A cysteine, set in a helix beside a pair of alanines, marks the site where a 69-residue minibinder is modelled against the ribosomal processing cysteine protease Prp from Synergistota. All structures and binding outcomes here are computed, and none comes from an experiment.

Target sequence: MTEIRSFRRKGNICGLNVSGHTGYAEHGADIVCAAISTLVQTLETGLTEIIRIERVKSRIDEDRGSMSLFWDGPDDLRVRTLVDTVIEVLKSVEKSYPSYVKFMEVEVDENDQSSTVRS

Starting binder: QSPEERAALVLVEIAIDLFIRQLRRRPPKNPDIIAEIDRQMRAGARRGESTLELLMYYGHRYERYLANQ

Backbone model:
Amino acid sequence: MTEIRSFRRKGNICGLNVSGHTGYAEHGADIVCAAISTLVQTLETGLTEIIRIERVKSRIDEDRGSMSLFWDGPDDLRVRTLVDTVIEVLKSVEKSYPSYVKFMEVEVDENDQSSTVRS
Amino acid sequence: QSPEERAALVLVEIAIDLFIRQLRRRPPKNPDIIAEIDRQMRAGARRGESTLELLMYYGHRYERYLANQ
């Protein structure tokens, strides 16, 4: 199963994490995995090459088998439109393949309070 | 190969193309490194390796290369 986490701070999505494998196909190309990969790359390309925001960071965590994309900057309708669109398409992938994809939204609290309830 | 598998390979090729474009935004001293990554990723995809794993592995390898050049 692939887990997709979106990170939201004060109403704006500011990051995305993808971890695990879809397991949809055992051999050859996995269309669910390919779709998620293409959508994540589309988001990064849109932020960095089309809108050209300066604060985009990608990170790979080999120990967890995950990749993340984070962005920062002033509130920008172009960024919000692109991000919300890609997130809605990722949710549609989950809806179509619920046994292989789990989408989760994570709220990022100020000062990282540990008392935040999850679920 | 099925029509679904062919469609998946098209999407994988697009994902790799976009990824390689991202690598070129931070060009290496030796440009042969990106060309080799490109070849290895596409070969792995044709062997059925996970696209997400390919992106993670080669993304990390490239970051290590840049840090050490």

The binder faces the target with its first and third helices. Each mutant carries one substitution in the binder and is compared with the reference, the best design up to that point.

What happens to binding when the binder carries E63→Y, replacing a third-helix glutamate that grazes target S58?

Prediction: Binding probably deteriorates. The mutant has no reliable placement on the target, which the glutamate's faint contact does not explain. The starting design stays the reference.

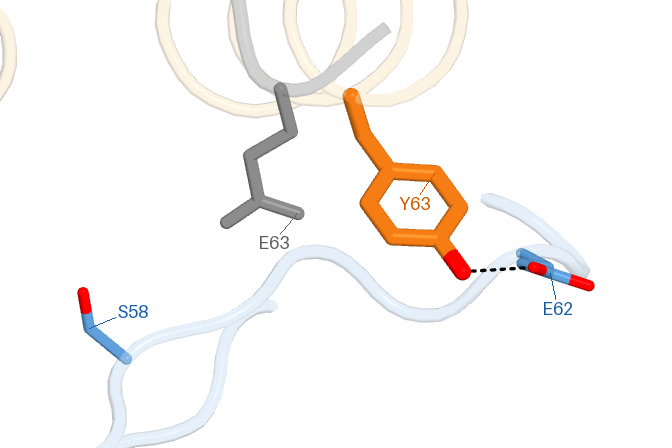
E63→Y near target S58 and E62, with the old side chain in gray, the new one in orange and target residues in blue. Each close-up shows one of several predicted models, with close polar atoms joined by dashes; the text counts only contacts that most of the models share.

If we swap in Y57→H, where the third-helix tyrosine has no lasting contact, does the binder hold onto the target any differently?

Prediction: Yes, it is expected to hold on better. The histidine lies against target E62 and hydrogen-bonds to it, so a smaller polar ring may fit this acidic neighbour better. This mutant becomes the reference.

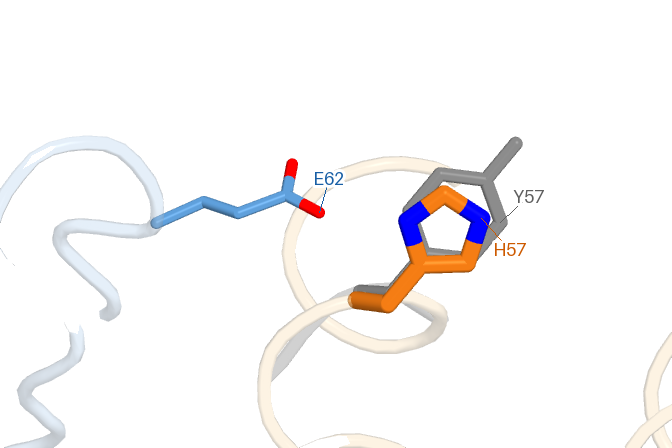
Y57→H beside target E62.

Could L11→M weaken the interaction, given that this first-helix leucine rests on target A34 and A35 and makes a backbone hydrogen bond to T38?

Prediction: Yes, it likely weakens it. Methionine keeps those contacts, but binder F19 loses its packing and backbone hydrogen bond with target Q41. The longer, more flexible chain may shift how the helix sits.

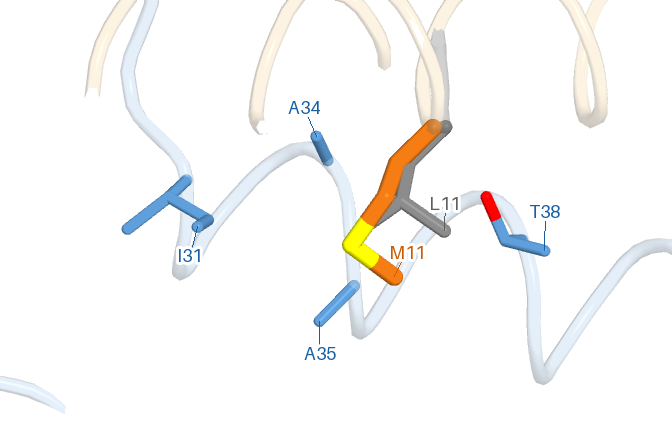
L11→M with target I31, A34, A35 and T38.

Does L11→Q, at the same leucine over target A34 and A35, do anything to binding at all?

Prediction: Yes, it greatly weakens computed binding, and no dependable complex emerges. The alanines' methyl groups offer an amide no hydrogen bonds, so burying glutamine there is probably costly.

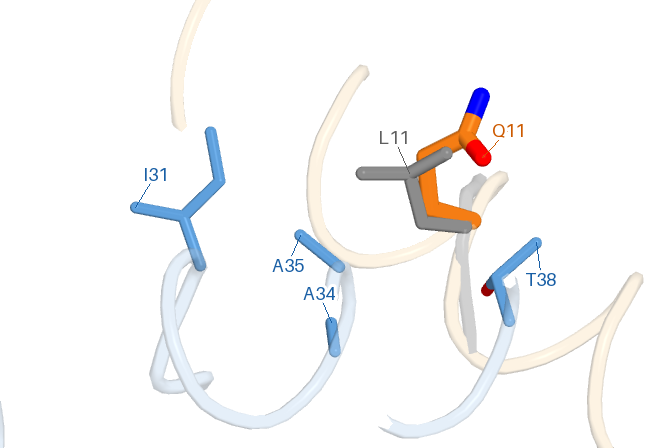
L11→Q laid onto the reference pose, with target I31, A34, A35 and T38.

What happens with E63→A, when the glutamate in the current reference only brushes target S58, R59 and I60?

Prediction: Binding probably deteriorates sharply, and the binder's position becomes uncertain. Since tyrosine also fared poorly, the glutamate's charge may matter, though its contacts give no clear explanation.

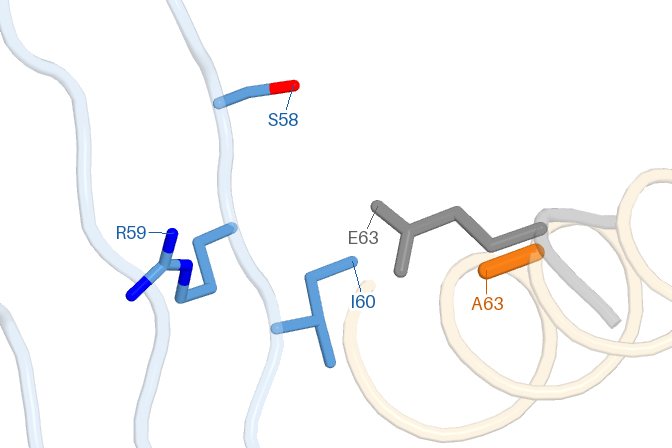
E63→A overlaid on the reference pose, near target S58, R59 and I60.

If V12→Y replaces the first-helix valine that touches target A34, does the binder hold on any differently?

Prediction: Yes, it is expected to lose some hold. Tyrosine reaches target G28, A29 and A34 and hydrogen-bonds to the backbone of G28 and D30. Fitting a large ring against this loop may cost more than the added contacts return.

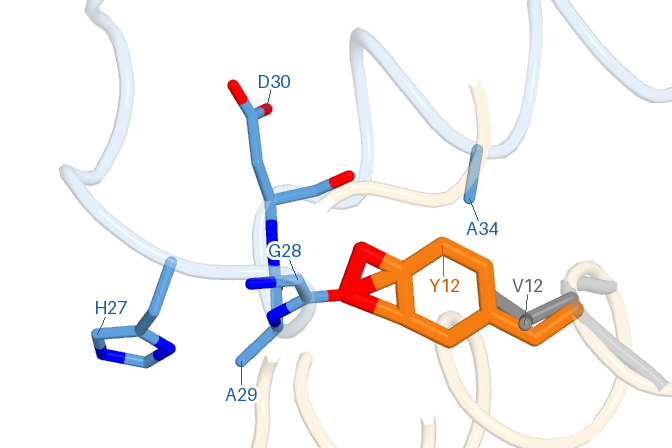
V12→Y with target H27, G28, A29, D30 and A34.

Could T51→Y, at a third-helix threonine lying against target S37, weaken the interaction?

Prediction: Yes, it likely does. No trustworthy bound arrangement is found, perhaps because an aromatic ring needs more room than the target helix leaves here.

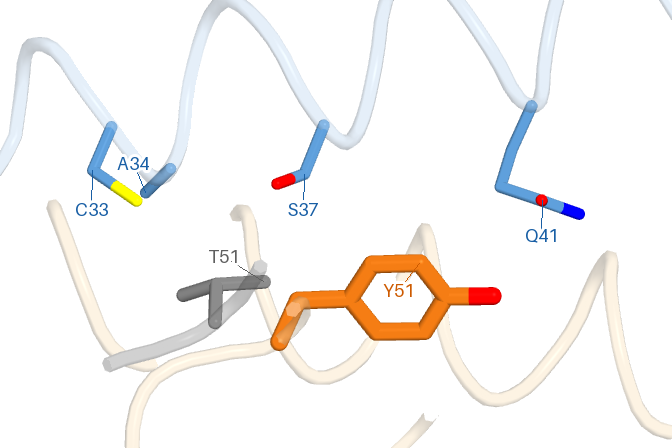
T51→Y with target C33, A34, S37 and Q41.

Does E4→I do anything to binding, given that this first-helix glutamate hydrogen-bonds to target Y24 and leans on I31?

Prediction: Yes, it weakens modelled binding severely, leaving the complex ill defined. Isoleucine cannot accept a hydrogen bond from the tyrosine's hydroxyl, which suggests that this polar link helps anchor the start of the helix.

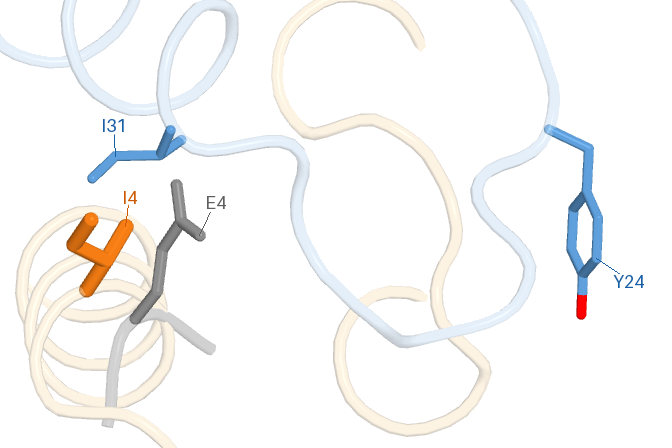
E4→I beside target Y24 and I31.

What happens with L52→P, where the third-helix leucine nestles among target V18, C33, I36 and S37 and forms a backbone hydrogen bond to S37?

Prediction: Binding probably falls steeply, with no settled position for the binder. Proline lacks both leucine's reach and a backbone NH, so it may remove packing and disturb local hydrogen bonding at once.

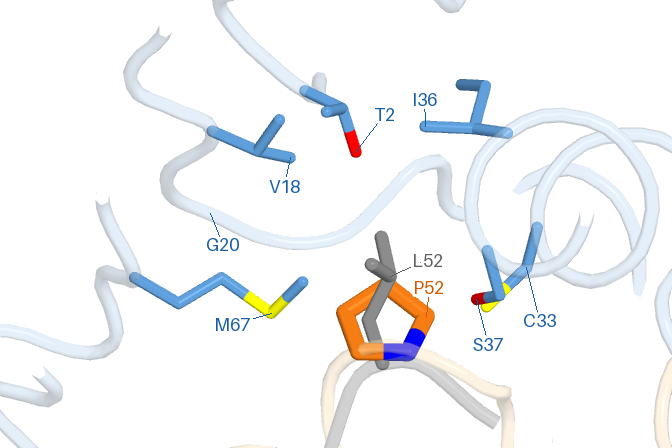
L52→P laid onto the reference pose, with target T2, V18, G20, C33, I36, S37 and M67.

If we swap in T51→M, again at the threonine against target S37, does the hold change?

Prediction: Yes, the binder is expected to hold far less well, and it cannot be placed reliably. Methionine and tyrosine are both larger than threonine, so limited space is a plausible reason for both outcomes.

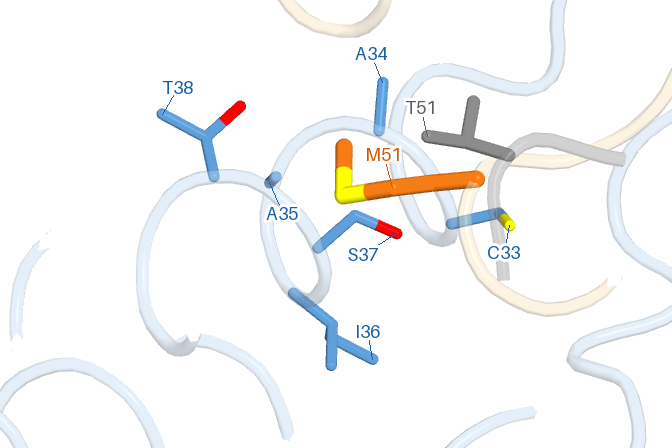
T51→M overlaid on the reference pose, along target C33, A34, A35, I36, S37 and T38.

Could L18→F, at the first-helix leucine resting on target Q41 and T45, weaken the interaction?

Prediction: Yes, likely by a large margin, and no convincing complex results. Phenylalanine is also hydrophobic, so the difficulty is probably shape: a rigid, flat ring may not fit where the branched leucine does.

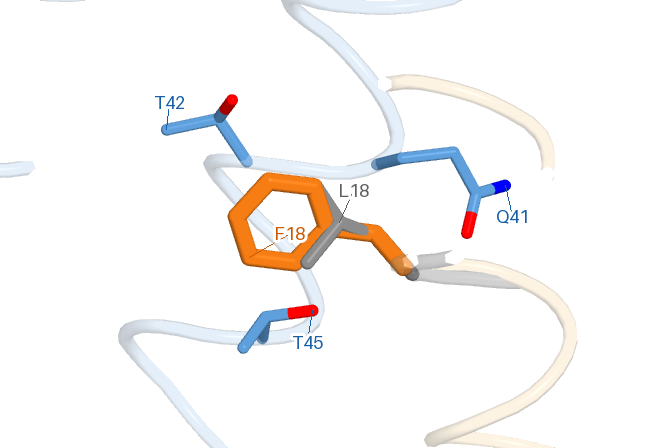
L18→F with target Q41, T42 and T45.

Does M56→F affect binding at all, where the third-helix methionine lies across target strand residues G65, S66 and M67?

Prediction: Yes, computed binding is much weaker, and the bound geometry is uncertain. Methionine can presumably bend to follow this surface in a way that a broad ring cannot.

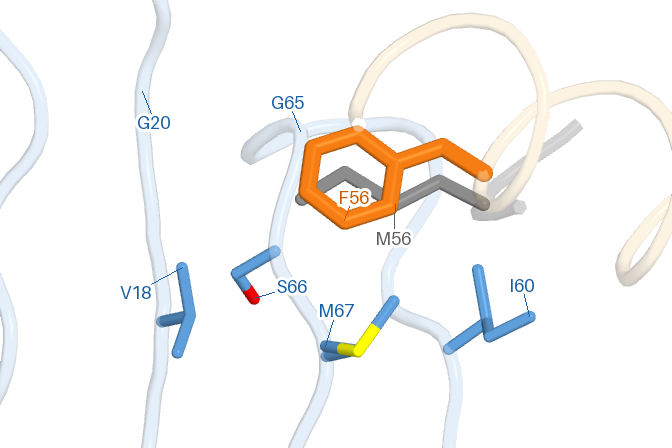
M56→F with target V18, G20, I60, G65, S66 and M67.

What happens when the binder carries V12→A, shortening the valine that meets target A34?

Prediction: Binding probably improves. Alanine only skims A34, and binder L9 loses its contact with target A29, so added contacts are not the reason. Alanine favors a helix more than valine or tyrosine does, and its small size may ease the fit. The new reference carries Y57→H + V12→A.

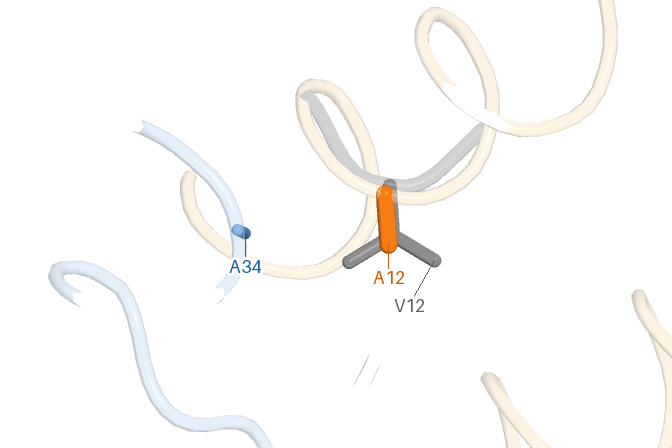
V12→A beside target A34.

If L11→E replaces the leucine that covers target A34 and A35 and has a backbone hydrogen bond to T38, does the binder hold on any differently?

Prediction: Yes, it is expected to lose much of its hold, with no credible placement. Burying a charge against alanines is probably unfavorable, in keeping with the glutamine outcome.

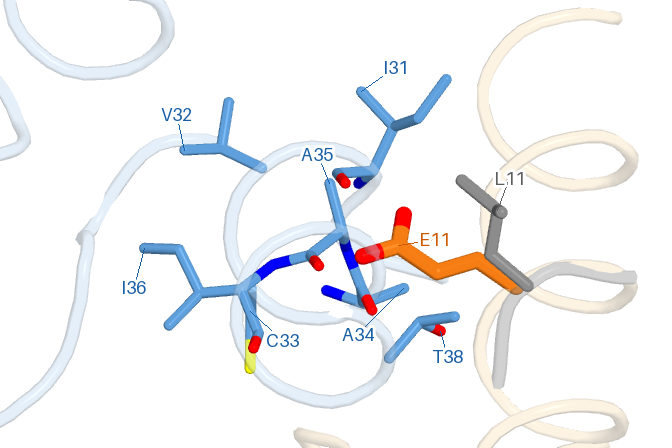
L11→E laid onto the reference pose, with target I31, V32, C33, A34, A35, I36 and T38.

Could Q22→K weaken the interaction, given that this first-helix glutamine touches target E44 and hydrogen-bonds to T48 and E49?

Prediction: Yes, it likely weakens it. Lysine stays against E44 and forms a salt bridge there, but gives up both hydrogen bonds. Binder R25 trades its packing on target T48 for a hydrogen bond and gains packing and a salt bridge with E49, while binder F19 loses its contacts with target Q41. The new charge pairs apparently do not repay these losses.

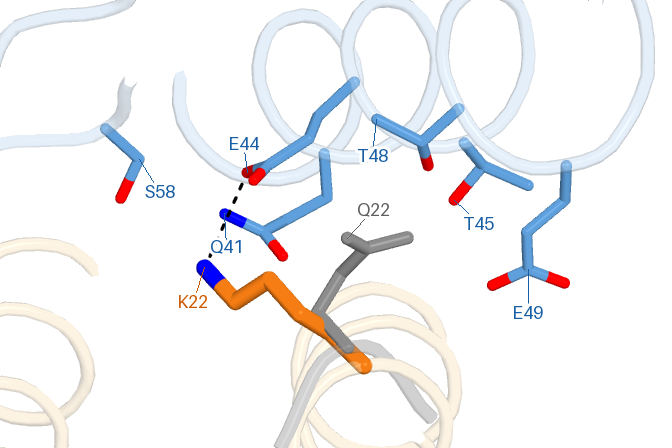
Q22→K with target Q41, E44, T45, T48, E49 and S58.

Does H60→A, at a third-helix histidine lying against target E62, do anything to binding?

Prediction: Yes, it strengthens modelled binding. Alanine still touches E62, and binder R64 now forms a salt bridge with that glutamate, perhaps because removing the ring gives it access. The reference becomes Y57→H + V12→A + H60→A.

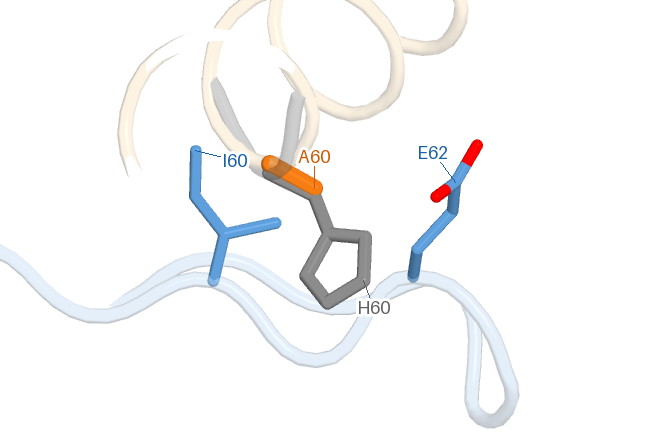
H60→A beside target I60 and E62.

What happens with L18→T, at the leucine spanning target Q41 and T45?

Prediction: Binding probably deteriorates greatly, and the binder finds no well-defined seat. Threonine is shorter and more polar. Taken with the phenylalanine outcome, this suggests a spot closely matched to leucine's size and shape.

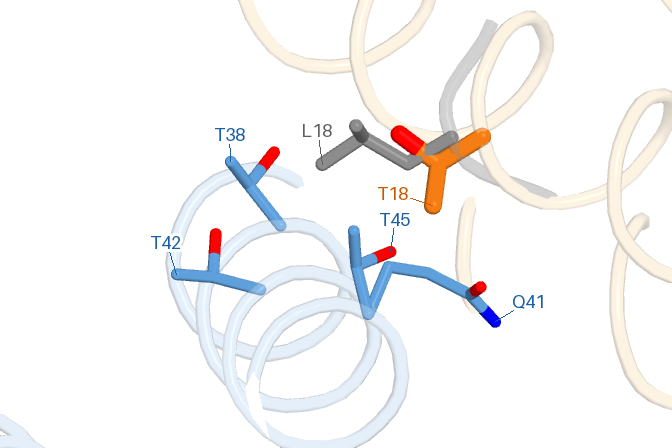
L18→T with target T38, Q41, T42 and T45.

If we swap in R25→T, where the first-helix arginine leans on target T48, does the hold change?

Prediction: Yes, it is expected to loosen. Threonine makes no persistent contact with the target, probably because it is too short. A new contact between binder I14 and target T38 does not appear to compensate.

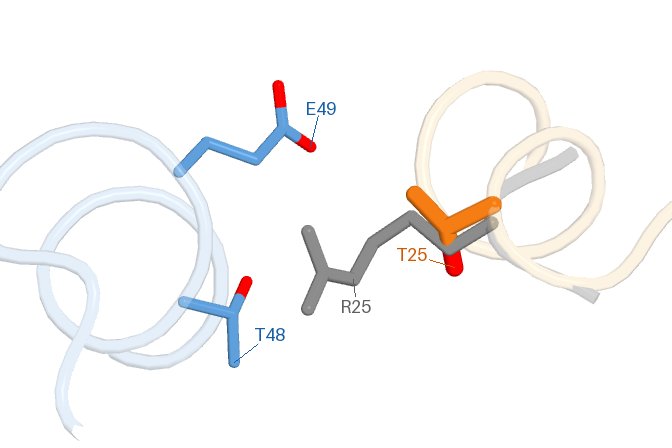
R25→T near target T48 and E49.

Could R25→Q, at the same arginine against target T48, weaken the interaction?

Prediction: Yes, it likely does, even though glutamine hydrogen-bonds to target T48 and E49. The contacts alone do not explain this. Both replacements remove a long, positive side chain near the acidic E49, which may be their shared cost.

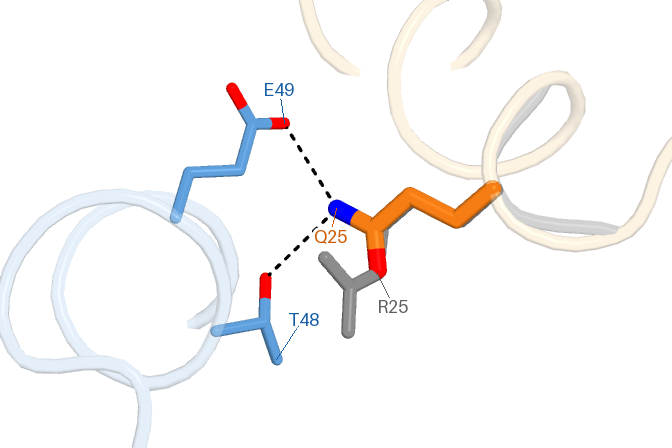
R25→Q near target T48 and E49.

The best design overall carries Y57→H + V12→A + H60→A and is predicted to bind far better than the start, with a confidently modelled interface.

Final binder: QSPEERAALVLAEIAIDLFIRQLRRRPPKNPDIIAEIDRQMRAGARRGESTLELLMHYGARYERYLANQ

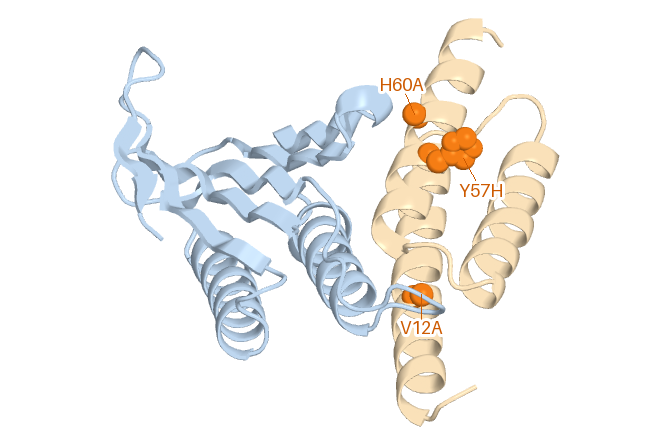
The whole final complex, with the target in pale blue, the binder in pale orange and the side chains that differ from the start as orange spheres.

What does this target want from a binder? Along the first helix, the predictions favor glutamate at position 4 to hydrogen-bond with target Y24, leucine at 11 over target A34 and A35, and leucine at 18 against target Q41 and T45. They prefer a small alanine at 12, and glutamine at 22 with arginine at 25 facing the region of target T48 and E49.

Along the third helix, they favor a compact threonine at 51 beside target S37, leucine at 52 against target V18 and C33, and a flexible methionine at 56 across target G65 to M67. Target E62 is best served by histidine at binder position 57, alanine at 60 and a salt bridge from binder R64. Binder E63 is worth keeping despite its slight contact.

The predictions disfavor aromatic rings at binder positions 12, 18, 51 and 56, polar replacements for the leucines at 11 and 18, and proline at 52. They also caution against judging a substitution by the hydrogen bonds or salt bridges it adds, since fit and the contacts it displaces appear to matter as well.